The target was a zinc finger DksA/TraR C4-type domain-containing protein from Bacteroidota.

Target sequence: MNKEDLSKIKNKIEEEINNTKKLIKDYKNLTKPIAPENAIGRVSRMDAINNKSVIESVLRKTERKLKELLFAKKQYEKNIDFGKCIICNKEINIKRLFIMPYVKKCISCA

Starting minibinder: QSLEEQALEIAQRFAAEFQRIMGYAIPEDAGDELLAVVENGRFRNVEEAYRALRRVFRRHVRRALRQQ

Backbone model:
């Protein structure tokens, strides 16, 4: 992987980490008990789709993806196995990494 | 910038849009379908690539919403 491609993927991972952290914060606010003084202010925005168990399921998925992104960040900071499949050790298609920087396996091992 | 490179950027933007809509990263199968369109698509221009990628994207968003 050349320096230019590595820089693009690093930037993408950082961007997705930041976005994922923001989504986790937003979802956690949606799962908190409604304080009495806030009940009216939150009703119009979220009541139609607020199923607490659905929101909690999405939150868990989002937290798992953050862990995968942080793993990828740790690997590129070490600069040894970044971009390699954890099963077969072959290079992961750079385009696959560009679309989904969280992946740890090549398409064949996934 | 080649047509394939433009299609790849569009695919990446749809993967980001999936996360914005659904609240979690695009599933690997959906992302790999976007990639397959980029690599195997026979587009004459960027608008054709965009429509093909949008079709894949919309299908996966609908699927994800039904499973919630």
């Amino acid at each position: 992987m050349n320096k230019e491609d590595l820089s693009k993927i690093k930037n993408k991972i950082e961007e997705e980490i930041n976005n994922t952290k923001k989504l986790i914060k937003d979802y956690k606010n949606l799962t908190k008990p409604i304080a009495p003084e806030n009940a009216i202010g939150r009703v119009s925005r979220m009541d139609a789709i607020n199923n607490k168990s659905v929101i909690e399921s999405v939150l868990r998925k989002t937290e798992r993806k953050l862990k995968e992104l942080l793993f990828a960040k740790k690997q590129y900071e070490k600069n040894i196995d970044f971009g390699k499949c954890i099963i077969c050790n072959k290079e992961i298609n750079i385009k696959r990494l560009f679309i989904m920087p969280y992946v740890k396996k090549c398409i064949s091992c996934a | 910038q080649s047509l394939e490179e433009q299609a790849l950027e569009i695919a990446q933007r749809f993967a980001a849009e999936f996360q914005r809509i659904m609240g979690y990263a695009i599933p690997e199968d959906a992302g790999d379908e976007l990639l397959a369109v980029v690599e195997n698509g026979r587009f004459r221009n960027v608008e054709e690539a965009y429509r093909a990628l949008r079709r894949v994207f919309r299908r996966h968003v609908r699927r994800a919403l039904r499973q919630q």

All structures were computer models, and all effects on binding were predicted from them, not measured.

The first step made A11E+G31E in the starting binder, the initial baseline. Binder A11 rested on target I99, while G31 grazed target I99 and M100. The variant was predicted to associate far less readily and could not be placed reliably. Burying carboxylates against these nonpolar residues was probably costly.

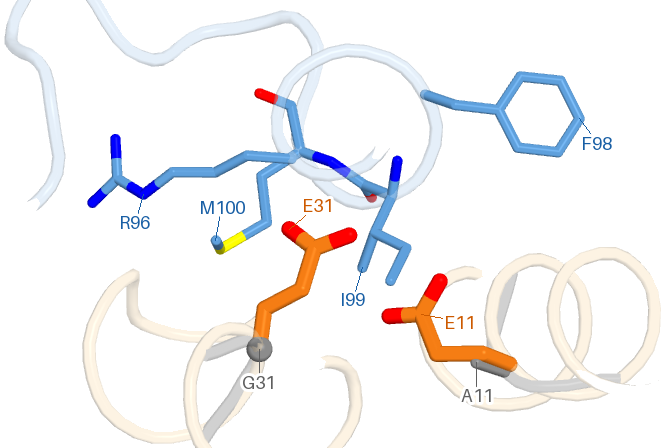
A11E+G31E overlaid on the earlier pose near target I99 and M100, with old side chains gray, new ones orange and target residues blue. These views use one predicted model apiece and draw its polar contacts as dashes; the discussion ignores those that don't recur across predictions.

Q19Y+I26L+E28Y came next. Binder Q19 had touched target T20 and L23, I26 had met target M100 and Y102, and E28 had formed a salt bridge with target R96. Predicted affinity sank below the baseline. No dependable pose emerged, leaving the removed charge as only one possible cause.

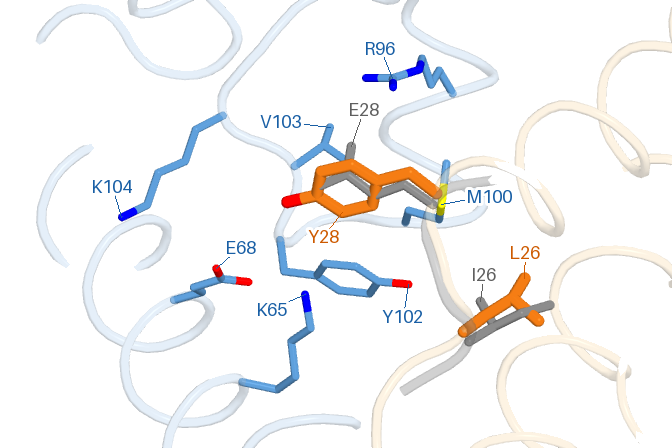
E28Y and I26L beside target R96, M100 and Y102.

In E4S+E17R+G23F, binder E4 had paired with target K95, E17 had lacked a steady partner, and the G23 backbone had hydrogen-bonded to target T62. Taken together, the substitutions appeared to favor binding in the model, and the variant became the baseline. F23 kept the backbone bond and lay against target Y27, perhaps offsetting the salt bridge that S4 gave up.

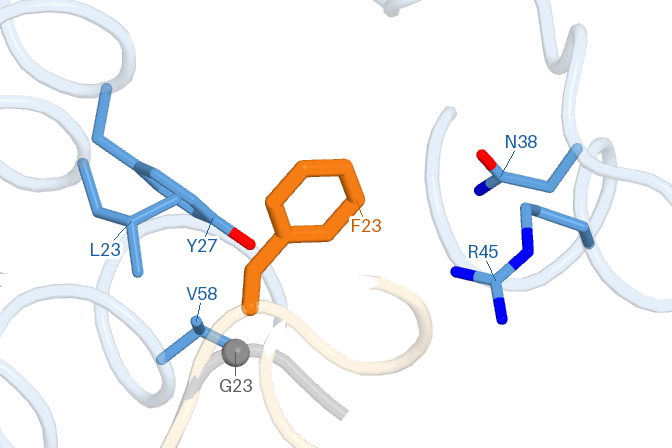
G23F near target L23, Y27 and R45.

F23G+A25E+E39D altered that phenylalanine, binder A25 beside target K65 and Y102, and E39, which hydrogen-bonded to target N93. Predicted recognition of the target was far poorer. The Y27 contact vanished, E25 kept alanine's neighbors without forming a salt bridge, and D39 switched to target K95. An unpaired charge at binder position 25 may have contributed.

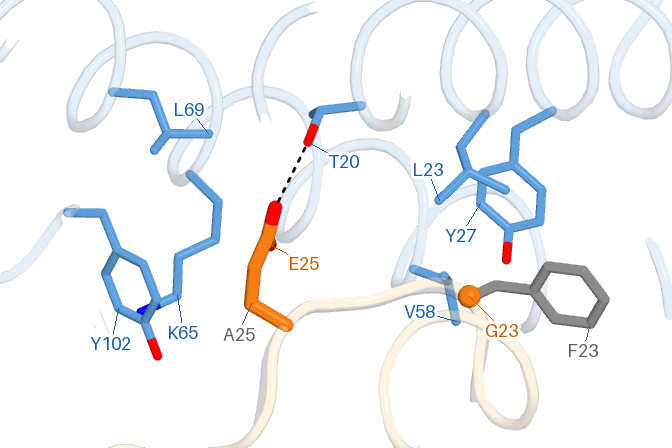
F23G and A25E near target Y27, K65 and Y102.

A25M+E28V+G31L replaced the same alanine, the glutamate paired with target R96, and the glycine facing target I99 and M100. The variant was expected to associate much less readily than the baseline. Its placement was uncertain; crowding and the missing charge were both plausible causes.

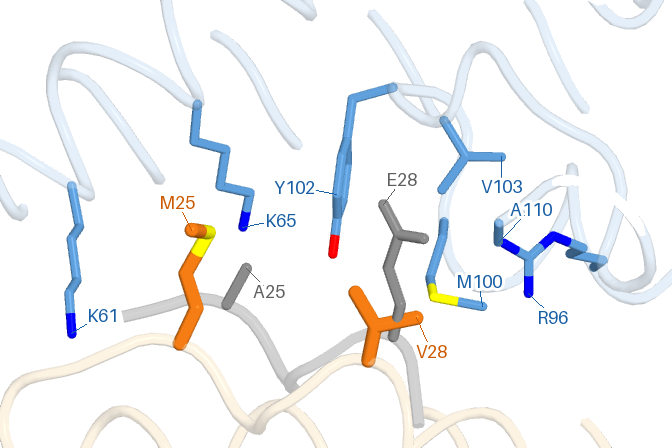
E28V and A25M among target K65, R96 and Y102.

Q12M changed a glutamine on the binder's first helix that contacted target F98 and I99 and hydrogen-bonded to the F98 backbone. Computed affinity rose, and the substitution was carried forward. Methionine retained both packing contacts without the hydrogen bond, suggesting that a flexible nonpolar chain suited this patch better than an amide.

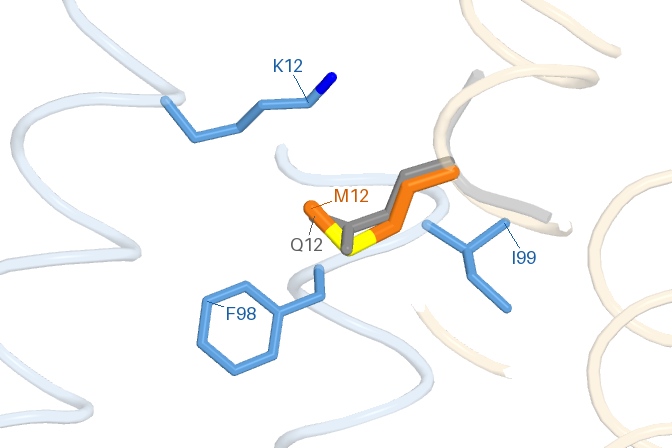
Q12M beside target F98 and I99.

In Q19E+G31A+E39D, the outgoing binder residues had respectively touched target L23, brushed I99 and M100, and bonded to N93. As a set, the substitutions appeared to disfavor modelled binding. E19 and D39 paired with target K65 and K95, and A31 met target M100. However, binder L8 and A11 lost contact with target F98 and I99, respectively, which the new salt bridges may not have repaid.

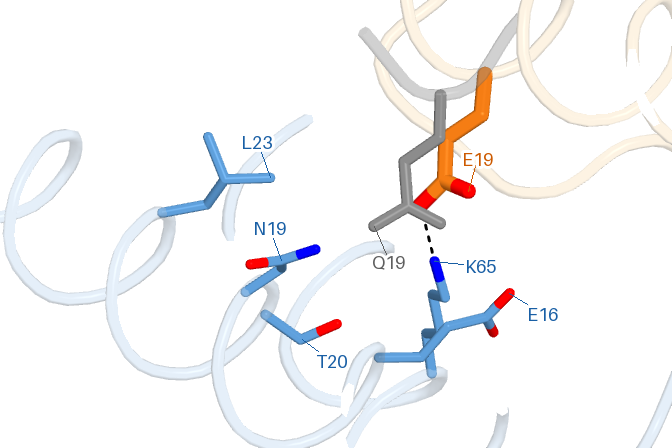
Q19E near target L23 and K65.

L8Q+Y24F involved binder L8, nestled against target K95, F98 and I99, and Y24, lying on target V58 and K61. Recognition was predicted to be poorer. F24 preserved tyrosine's contacts, whereas Q8 hydrogen-bonded to the K95 backbone and left F98 and I99, making lost hydrophobic packing the likelier cause.

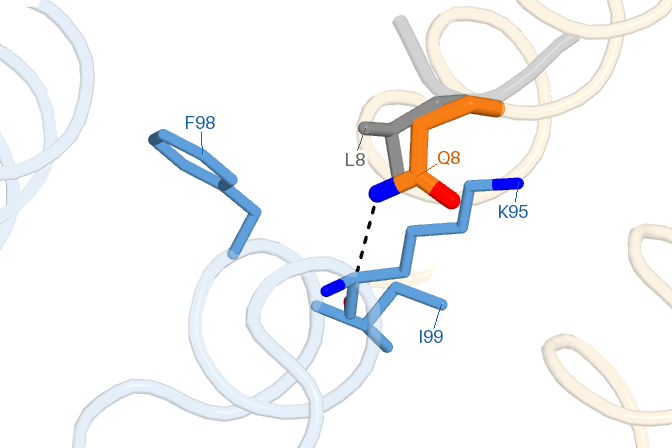
L8Q beside target K95, F98 and I99.

G31A was then tried alone, at the binder glycine that skimmed target I99 and M100. The variant was predicted to associate about as readily as the baseline and was not kept. The methyl reached M100, but binder E28 lost contact with target Y102 and V103, possibly cancelling any benefit.

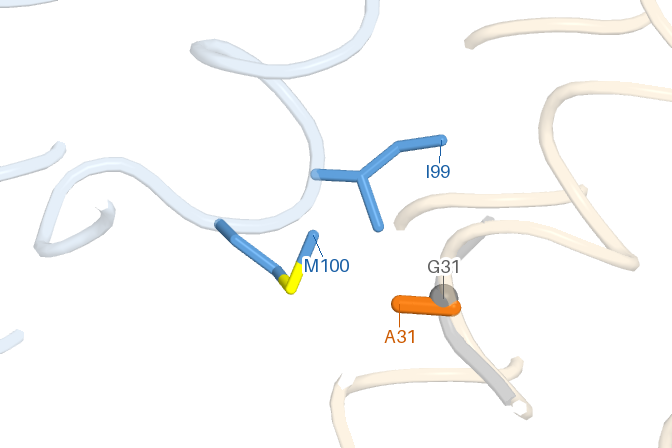
G31A facing target I99 and M100.

S4A+F57Y changed two peripheral binder residues, which had only brushed target K95 and I40, respectively. Expected affinity fell below the baseline. Neither replacement held a steady target contact, and binder E28 parted from target Y102. These small shifts did not clearly explain the decline.

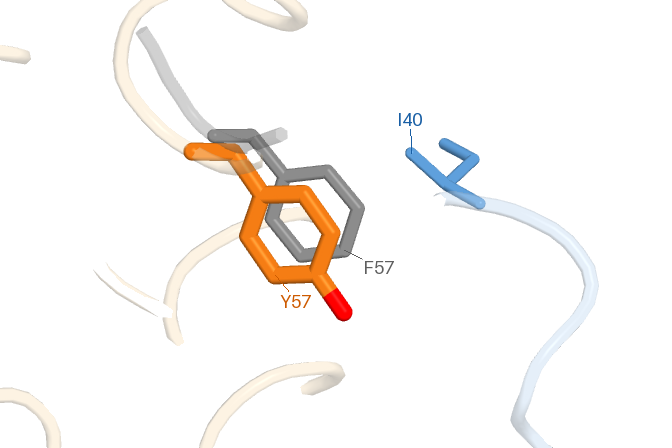
F57Y near target I40.

In E28D+E39L, binder E28 had engaged target R96, M100, Y102 and V103, and E39 had bonded to target N93. The pair was computed to disfavor binding. D28 traded all those contacts for a salt bridge with target K65, and L39 scarcely reached the target. Aspartate was perhaps too short for glutamate's role, and leucine's side chain could not hydrogen-bond.

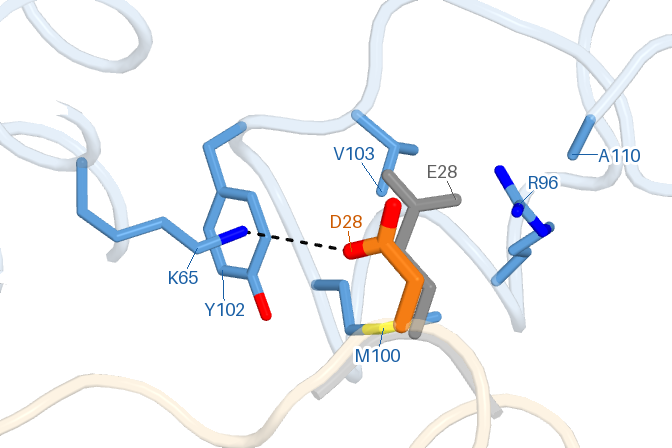
E28D among target K65, R96 and Y102.

Q19L+D32W+L35Q replaced binder Q19 on target L23, D32 on target R96 and I107, and L35 against target K95, R96 and I99. Modelled recognition was much poorer, with no trustworthy pose. Removing both the D32 salt bridge and a central leucine probably undermined the second helix's contacts.

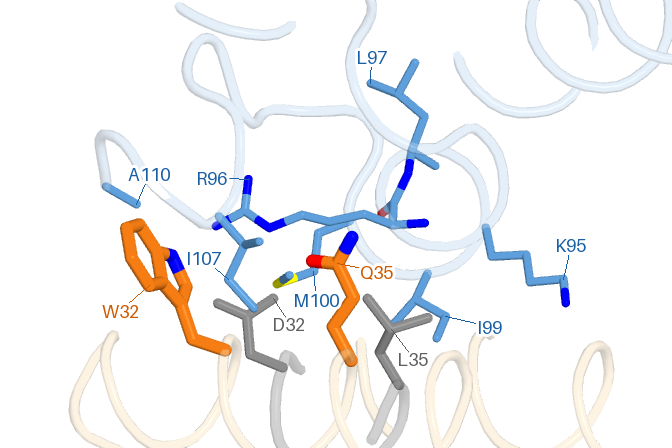
L35Q and D32W overlaid on the earlier pose near target R96, I99 and I107.

L8Q returned alone, replacing the binder leucine on target K95, F98 and I99. The variant was predicted to associate less readily than the baseline. Glutamine again held only K95, supporting the inference that a hydrogen bond could not replace leucine's nonpolar coverage.

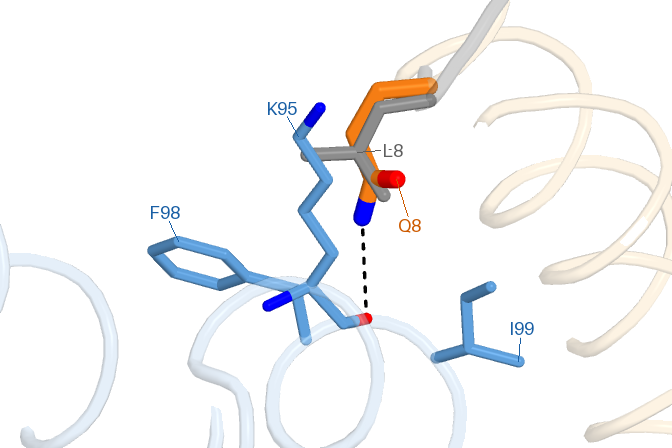
L8Q alone, with target K95, F98 and I99.

F23G+G31A followed. Binder F23 by then lay against target L23, Y27 and R45, with its backbone bonded to T62, while G31 still grazed target I99 and M100. Predicted affinity rose far above the baseline, and both substitutions were adopted. The G23 backbone bonded to target Y27, A31 met target M100, and binder S4 gained a hydrogen bond to target K95. Since G31A alone had been neutral, the gain seemed to require glycine, whose flexibility may have let the loop settle differently when alanine was present.

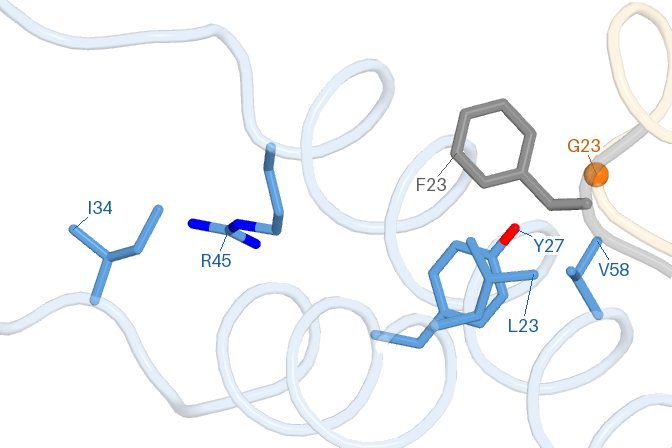
F23G near target L23, Y27 and R45.

A31Q replaced the newly adopted binder alanine on target M100. Taken on its own, it appeared to disfavor binding strongly in the model. No reliable pose was found, probably because the long polar chain did not fit where a methyl had.

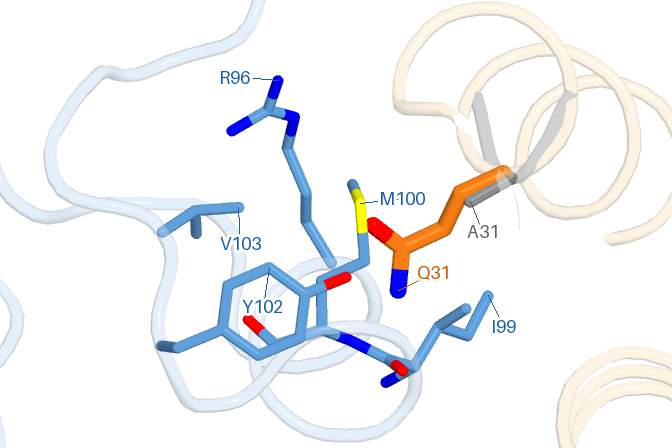
A31Q overlaid on the earlier pose near target R96, I99 and M100.

In A15F+H60A+Q67R, binder A15 had lightly touched target I99, while H60 and Q67 on the third helix had no regular target partners. Predicted recognition was far poorer. F15 pressed on I99, but binder L8 and M12 both lost target F98. The ring may have displaced the first helix, although the other substitutions could also have mattered.

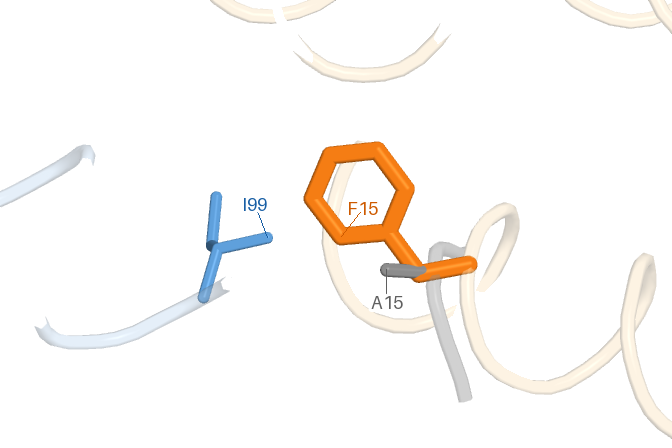
A15F beside target I99.

E28I+A31R+L35V altered the binder's second helix, where E28 paired with target R96, A31 touched target M100, and L35 covered target K95, R96 and I99. The variant was expected to associate far less readily, and its pose remained unresolved. A bulky cation near R96, a missing salt bridge and reduced packing were all possible reasons.

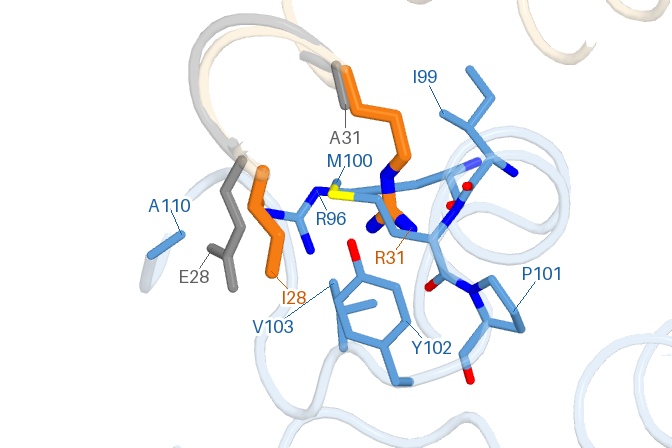
E28I and A31R overlaid on the earlier pose near target R96 and M100.

M12Y+A15R replaced binder M12, on target F98 and I99, and A15, at the edge of I99. Computed affinity sank far below the baseline. Y12 hydrogen-bonded to target E16 but left F98, while R15 formed a salt bridge with E16 and bonded to the I99 backbone. These polar contacts may not have covered the cost of shedding water and losing the F98 packing.

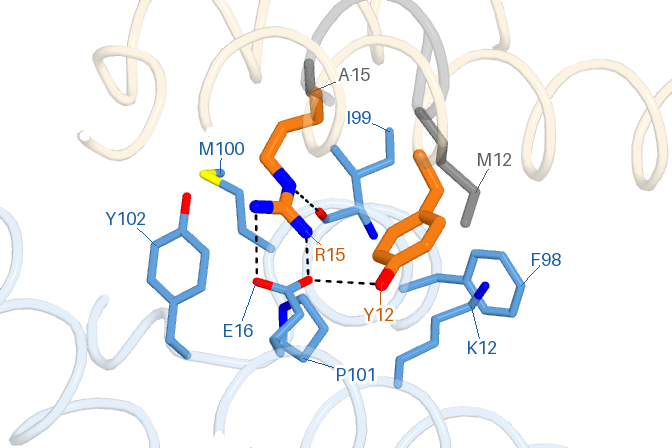
M12Y and A15R among target E16, F98 and I99.

The best design overall came from the F23G+G31A step. It differed from the start by E4S+Q12M+E17R+G31A and was predicted to bind far better, with a confidently modelled interface.

Final minibinder: QSLSEQALEIAMRFAARFQRIMGYAIPEDAADELLAVVENGRFRNVEEAYRALRRVFRRHVRRALRQQ

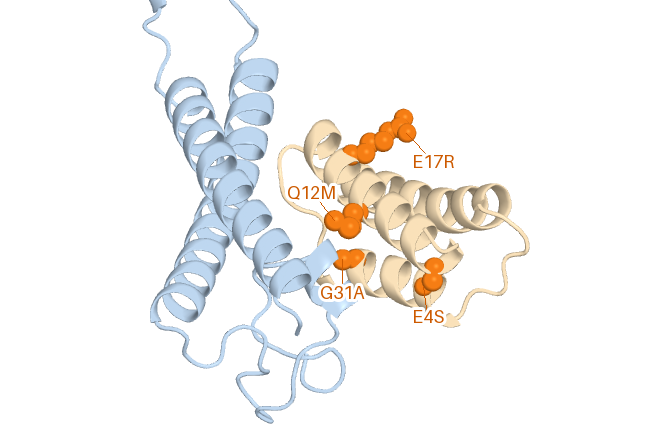
The final complex, with the target pale blue, the binder pale orange and side chains differing from the start as orange spheres.

The predictions favored nonpolar coverage of target F98, I99 and M100, supplied by binder L8, M12, A31 and L35. Around this center, acidic binder E28 and D32 paired with target R96, while S4 and E39 hydrogen-bonded to target K95 and N93. In the binder loop, Y24 lay on target V58 and K61, the small A25 met target K65, and glycine was preferred to phenylalanine at position 23 when A31 was present.

The models disfavored glutamine at binder positions 8 and 31, and every variant with more than alanine's bulk at 31 fared far worse. Enlarging binder A15 or A25, or replacing E28, D32, L35 or E39, also accompanied losses, though these were only tested in combinations. Extra salt bridges and hydrogen bonds were a poor predicted trade whenever packing on target F98 was given up.